The binder covers a mostly helical patch of caspase b-like isoform X2 from Osmeridae, where the beginning of the target chain lies alongside a stretch from its middle. The sequence shown may be a single domain of that protein, and the design is a 93-residue minibinder.

Target: MATFKLLKILEGLELKELKEFQWHLCQGADSFEAIPRGRMERLDRQDTVDLMVRKWPENAKAVTLEILRKMDQNGLAERLVVQSRA

Starting binder: HSRLLERVIDRAIRADERELDRIFLRFKRELVRAGGARAARYQADSHFADILLAALEGDRAGMRRAARRMVRSARESGIEDQLFDALRAVFEQ

On the target's first helix, the hydrophobic Phe4 sits among Thr3, Lys5, Lys8 and Glu11. The neighbouring stretch presents Gln46 and the acidic Asp44, Asp47 and Asp50. The binder lays its second and third helices across this surface.

All structures and outcomes here come from computer prediction rather than measurement, so real binding may differ. Each candidate is compared with the template, the best design so far, and every mutation is in the binder.

## Candidate 1: position 46

S46E is expected to hurt. Ser46, on the binder's third helix, hydrogen bonds to the target's Lys8 and Glu11. Glutamate gives up those bonds and rests against Glu11, bringing negative charges together. The lost bonds and the repulsion probably both contribute, and the starting design remains the template.

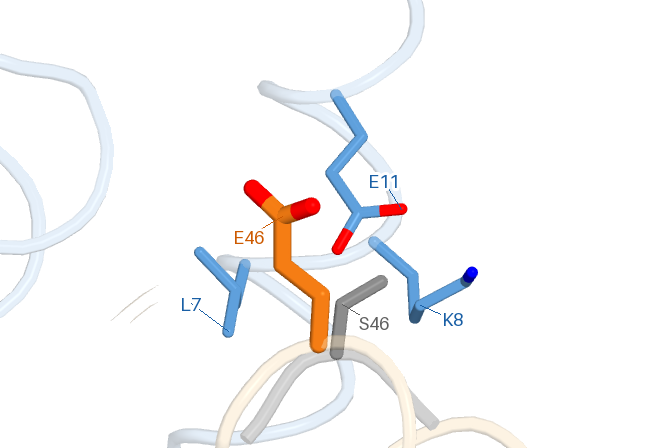
S46E beside the target's Leu7, Lys8 and Glu11, with the old side chain in gray, the new one in orange and target residues in blue. Each close-up shows one of several predicted models, with close polar atoms joined by dashes; only those that persist from model to model count as bonds in the text.

## Candidate 2: position 25

L25N is expected to make little difference. Leu25, on the binder's second helix, leans against the target's Thr3, whereas the polar asparagine only grazes it. That contact seems to contribute little. The template keeps its leucine.

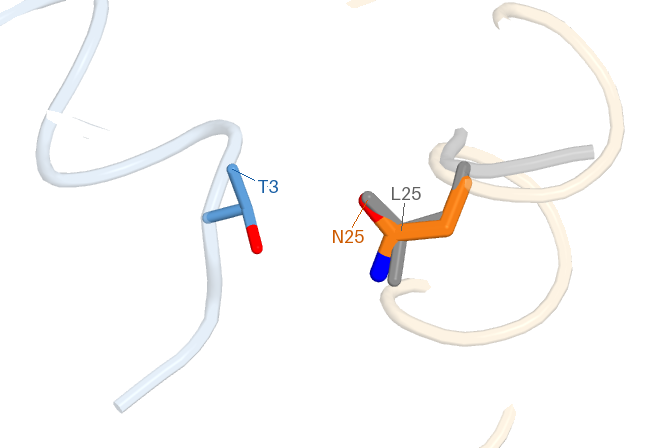
L25N next to the target's Thr3.

## Candidate 3: positions 25, 28 and 52

With L25Y + K28R + L52M, the prediction is essentially unchanged. Tyr25 loses lasting contact with the target. On the same helix, Arg28 preserves the lysine's salt bridge to the target's Asp50, while on the third helix Met52 takes over the leucine's contact with the target's Phe4.

Elsewhere, the binder's Phe24 gains contact with the target's Leu7, and the binder's Tyr42 with the target's Arg45. A level result can hide gains and losses that cancel, so it says little about each mutation separately. None is carried forward.

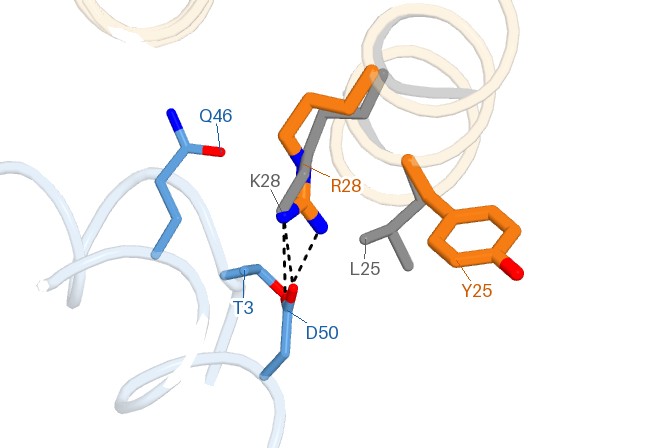
K28R and L25Y near the target's Thr3, Gln46 and Asp50.

## Candidate 4: positions 24, 42 and 56

F24Y + Y42R + L56E is expected to help. On the binder's second helix, Tyr24 covers the target's Thr3 and Phe4 as the phenylalanine does. On the third helix, Tyr42 merely rests against the target's Gln46. Arg42 keeps that contact, adds a backbone hydrogen bond with Gln46, and forms salt bridges to the target's Asp44 and Asp47. Further along, Glu56 trades the leucine's contact with Phe4 for a salt bridge to the target's Lys5.

Both new charges face opposite charges on the target, which plausibly explains the gain, although this candidate cannot apportion the credit. It becomes the template, with all three mutations.

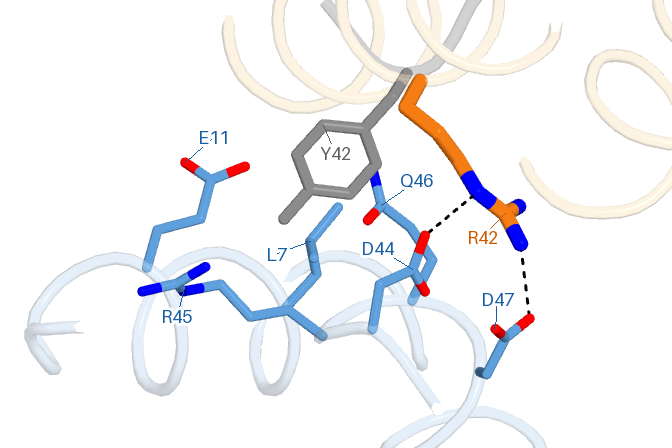
Y42R with the target's Asp44, Arg45, Gln46 and Asp47, along with Leu7 and Glu11.

## Candidate 5: position 56

The prediction for E56Y is that it hurts. The tyrosine lies against the target's Lys5 and Ala86 and hydrogen bonds to the backbone of Ala86, but the salt bridge to Lys5 is gone. Pairing with the lysine's charge appears to be worth more than these replacement contacts. Glu56 stays.

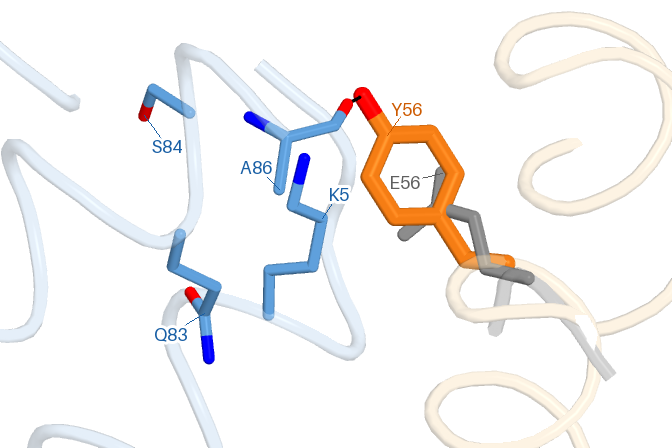
E56Y among the target's Lys5, Gln83, Ser84 and Ala86.

## Candidate 6: positions 38, 50 and 56

R38E + D50F + E56F is expected to hurt badly. All three positions lie on the binder's third helix and form salt bridges in the template. Arg38 pairs with the target's Asp44 and Asp47, while a glutamate there finds no stable partner. The binder's Asp50 pairs with the target's Lys8, which Phe50 can only lie against. Phe56 abandons the bridge to Lys5 and just brushes that residue and the target's Gln83.

The binder's Ala49 also loses contact with Lys8. Removing so much charge pairing is the likely cause, though each mutation's share is unknown. The template is unchanged.

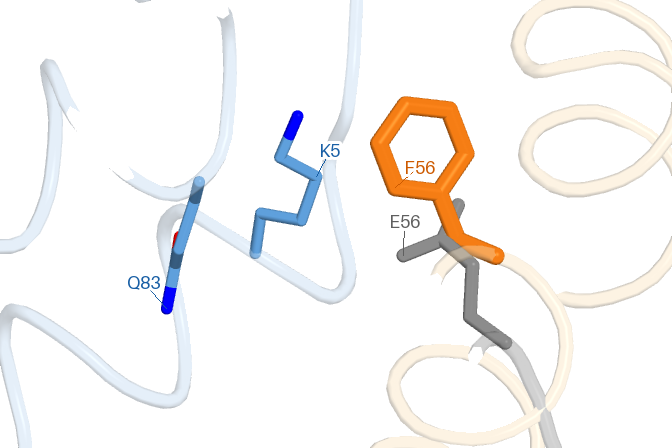
E56F near the target's Lys5 and Gln83.

## Candidate 7: positions 38, 42 and 49

R38H + R42T + A49W is also expected to hurt severely. The complex has no reliably predicted arrangement, so the new contacts cannot be read. In the template, the binder's Arg38 and Arg42 both engage the target's Asp44 and Asp47, and Ala49 nestles against the target's Phe4 and Lys8.

Histidine and threonine lack arginine's reach and dependable positive charge, and tryptophan needs far more room than alanine. Any of these changes could be responsible, and none is kept.

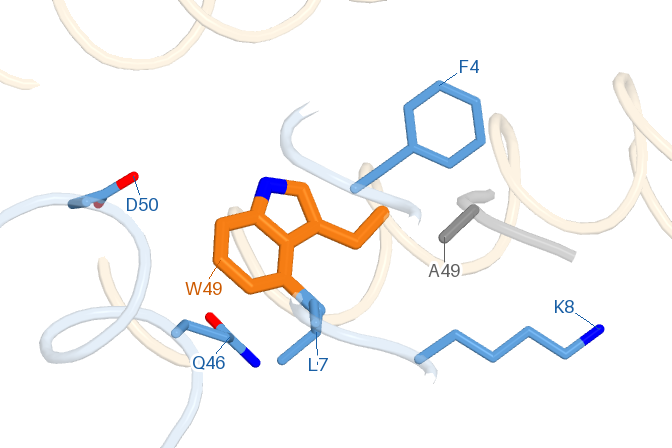
A49W with the target's Phe4, Leu7, Lys8, Gln46 and Asp50.

## Candidate 8: position 28

On its own, K28R is expected to help. Arginine retains the salt bridge to the target's Asp50 and also lies against the target's Gln46, perhaps because its broad, flat guanidinium group offers more surface than a lysine tip. The binder's Tyr24 gains a hydrogen bond to Gln46, while its Arg42 loses the backbone hydrogen bond with that residue.

The same mutation appears in candidate 3 without a net benefit, but with different companions and with phenylalanine, which has no hydroxyl, at position 24. Context may therefore matter. Arg28 joins the template.

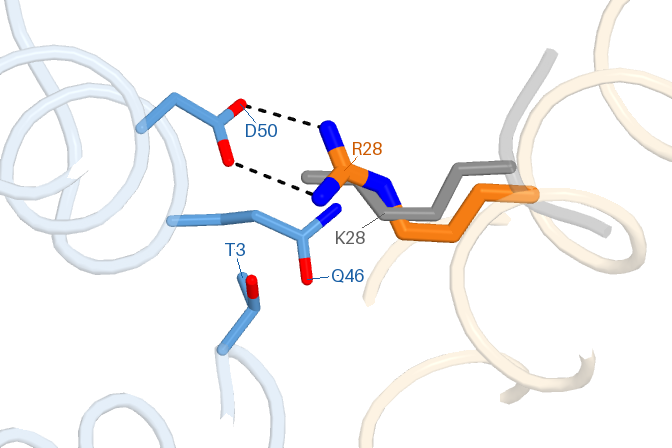
K28R beside the target's Thr3, Gln46 and Asp50.

## Candidate 9: positions 17, 28 and 45

A large setback is predicted for E17D + R28E + D45Y, which is expected to hurt. On the binder's second helix, the shorter Asp17 still forms a salt bridge with the target's Lys5 but loses the glutamate's snug contact with Ala2 and Lys5. Glu28 hydrogen bonds to the target's Gln46, yet places a negative charge near the target's Asp50, where arginine makes a salt bridge.

On the third helix, Tyr45 touches Gln46 without the aspartate's hydrogen bond. The binder's Asp21 also sits less closely against the target's Thr3. The charge reversal is a natural suspect, but it is not tested alone. The template stands.

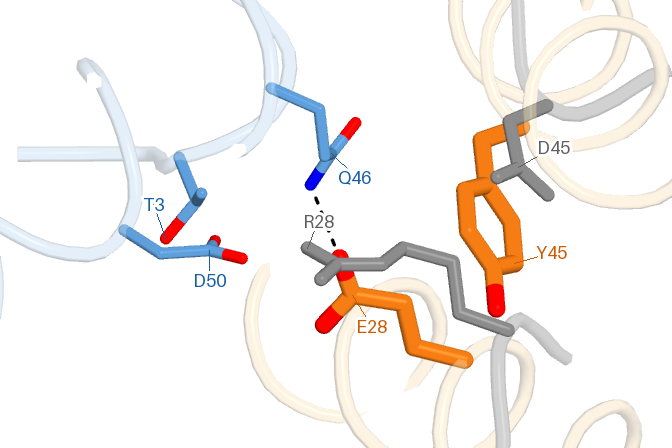
R28E and D45Y around the target's Thr3, Gln46 and Asp50.

## Candidate 10: position 38

R38Y is expected to hurt substantially. Tyrosine offers a hydrogen bond to the target's Asp44 in place of arginine's salt bridges to Asp44 and Asp47. As a lone mutation, it shows that Arg38 matters to the prediction. A need for positive charge here would also fit the poor results of the candidates carrying glutamate or histidine at this position. Arg38 is retained.

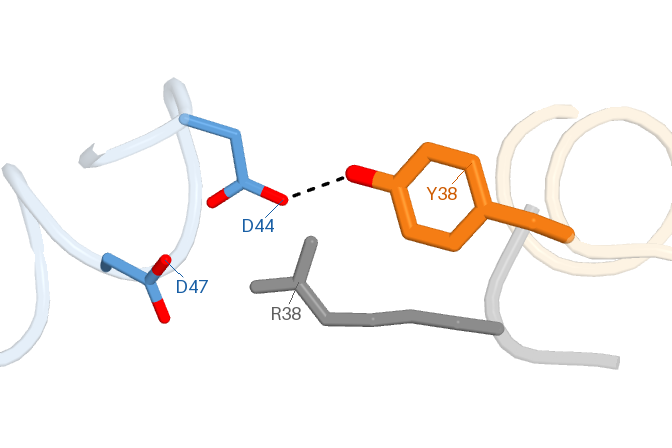
R38Y facing the target's Asp44 and Asp47.

## Candidate 11: positions 17, 18 and 46

Together, E17D + R18E + S46R are expected to hurt a great deal. Asp17 again keeps only the salt bridge to the target's Lys5. Its neighbour at binder position 18 makes no lasting contact with the target as either arginine or glutamate.

Arg46 might seem a good partner for the target's Glu11, but it rests against that residue without forming a salt bridge, and the serine's hydrogen bonds to Lys8 and Glu11 disappear. Opposite charges need suitable geometry to pair. The blame cannot be assigned to one mutation, and all are dropped.

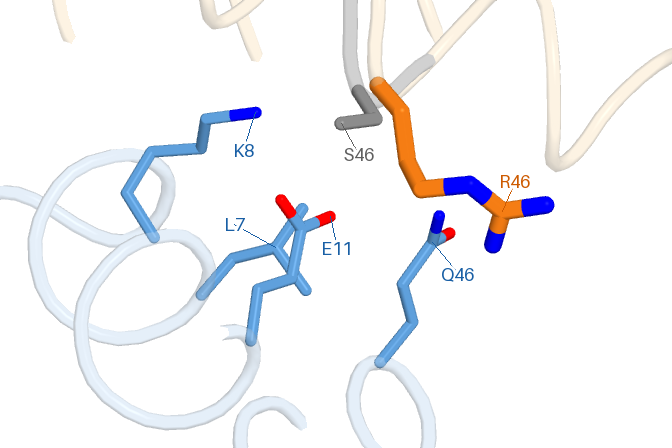
S46R near the target's Leu7, Lys8, Glu11 and Gln46.

## Candidate 12: position 42

R42Q is expected to hurt. Glutamine hydrogen bonds to the target's Asp44 but gives up the salt bridges to Asp44 and Asp47 and the contact with Gln46. The binder's Tyr24 also loses its hydrogen bond to Gln46. As at position 38, a neutral polar group seems a poor substitute for a positive charge facing these aspartates. The template keeps Arg42.

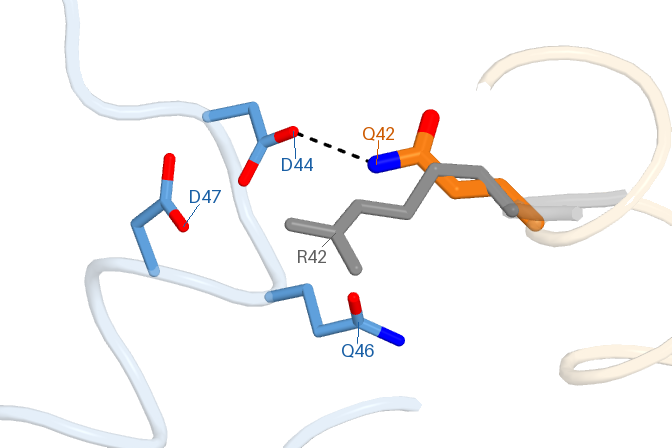
R42Q with the target's Asp44, Gln46 and Asp47.

## Candidate 13: position 49

Small as it is, A49V is expected to hurt considerably. In the current template, Ala49 touches the target's Lys8, whereas valine touches Phe4 instead. The binder's Ser46 loses its hydrogen bond to Lys8, and its Asp21 gains contact with Phe4, including a hydrogen bond to that residue's backbone.

These shifts suggest that extra bulk disturbs the fit between the helices, which would also agree with the tryptophan in candidate 7. Valine's weaker preference for helices may add to the cost. Alanine stays.

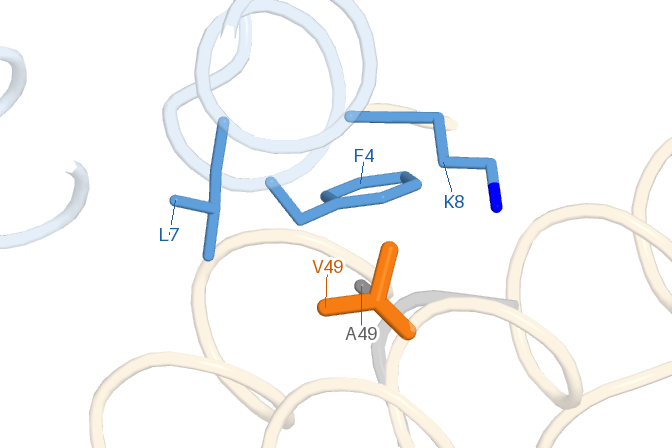
A49V against the target's Phe4, Leu7 and Lys8.

## Candidate 14: positions 20, 46 and 52

L20I + S46H + L52F is expected to hurt markedly. Ile20, on the binder's second helix, and Phe52, on its third, both contact the target's Phe4 as the leucines do. His46 preserves the hydrogen bonds to the target's Lys8 and Glu11 and also leans on Glu11. The only contact lost is between the binder's Ala49 and Lys8.

The contacts do not explain so large a drop. Altered side-chain shapes may crowd the interface, but that is conjecture. The template is left as it is.

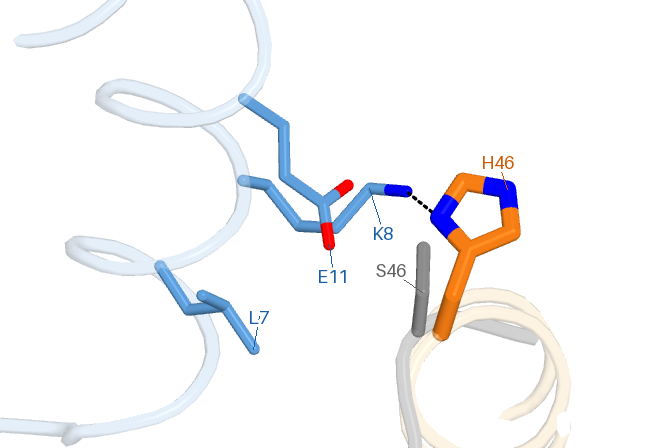
S46H beside the target's Leu7, Lys8 and Glu11.

## Candidate 15: position 46

For S46P, the expectation is that it hurts greatly. Proline touches the target's Glu11 but cannot make the serine's hydrogen bonds to Lys8 and Glu11. It also lacks the backbone NH that sustains a helix, so it may distort the binder's third helix. Elsewhere, the binder's Tyr24 loses its hydrogen bond to the target's Gln46, and its Asp21 gains contact with the target's Phe4. Serine is kept.

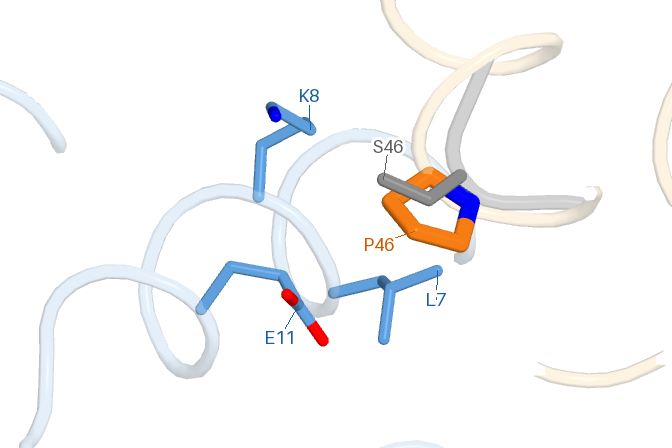
S46P next to the target's Leu7, Lys8 and Glu11.

## Candidate 16: position 21

D21F is expected to hurt severely, leaving no dependable prediction of how the chains meet. In the template, Asp21 on the binder's second helix lies against the target's Ala2 and Thr3 and hydrogen bonds to both the side chain and the backbone of Thr3.

A carboxylate suits the start of a target helix, where backbone NH groups are left unpaired. Phenylalanine cannot accept these bonds and is much larger, which probably accounts for the result. The mutation is not adopted.

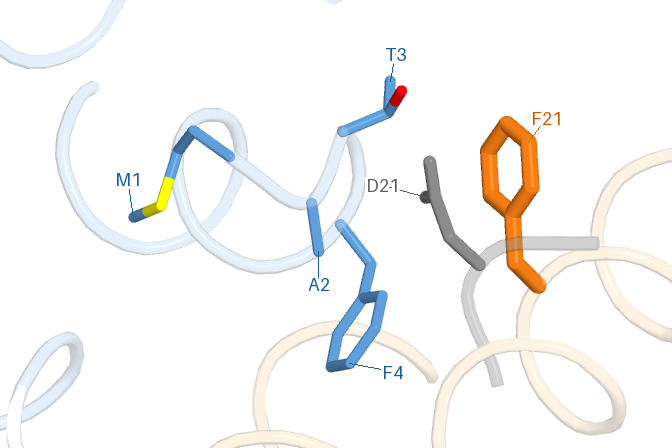
D21F, laid onto the template's pose, with the target's Met1, Ala2, Thr3 and Phe4.

## The final design

The best design overall is candidate 8, which differs from the starting binder by F24Y + K28R + Y42R + L56E. It is predicted to be far better than the start, and its interface is modelled with confidence.

Final binder: HSRLLERVIDRAIRADERELDRIYLRFRRELVRAGGARAARRQADSHFADILLAAEEGDRAGMRRAARRMVRSARESGIEDQLFDALRAVFEQ

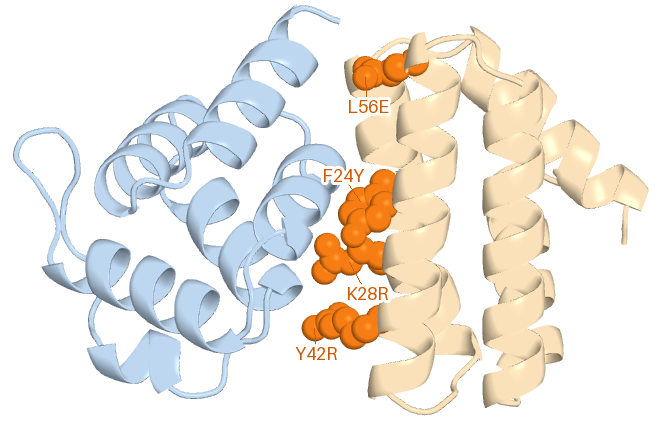
The whole final complex, with the target in pale blue, the binder in pale orange and the side chains that differ from the start as orange spheres.

## What this target favors

The predictions favor a hydrophobic centre surrounded by matched charges. The binder's Leu20, Tyr24, Leu52 and Leu53 enclose the target's Phe4. On the acidic side, arginines are preferred at binder positions 38 and 42, facing the target's Asp44 and Asp47, and at 28, facing its Asp50. On the basic side, the binder's Glu17 and Glu56 pair with the target's Lys5, and the binder's Asp50 with Lys8, although only Glu56 is tested alone.

Compact side chains are favored at three binder positions: Asp21 for hydrogen bonds to the target's Thr3, Ser46 for those to Lys8 and Glu11, and Ala49 for a close fit against Lys8. Binder position 25 appears more tolerant. The predictions argue against trading salt bridges for aromatic or neutral polar groups, placing acids beside the target's Glu11 or Asp50, putting proline at binder position 46, and adding bulk at positions 21, 46 or 49.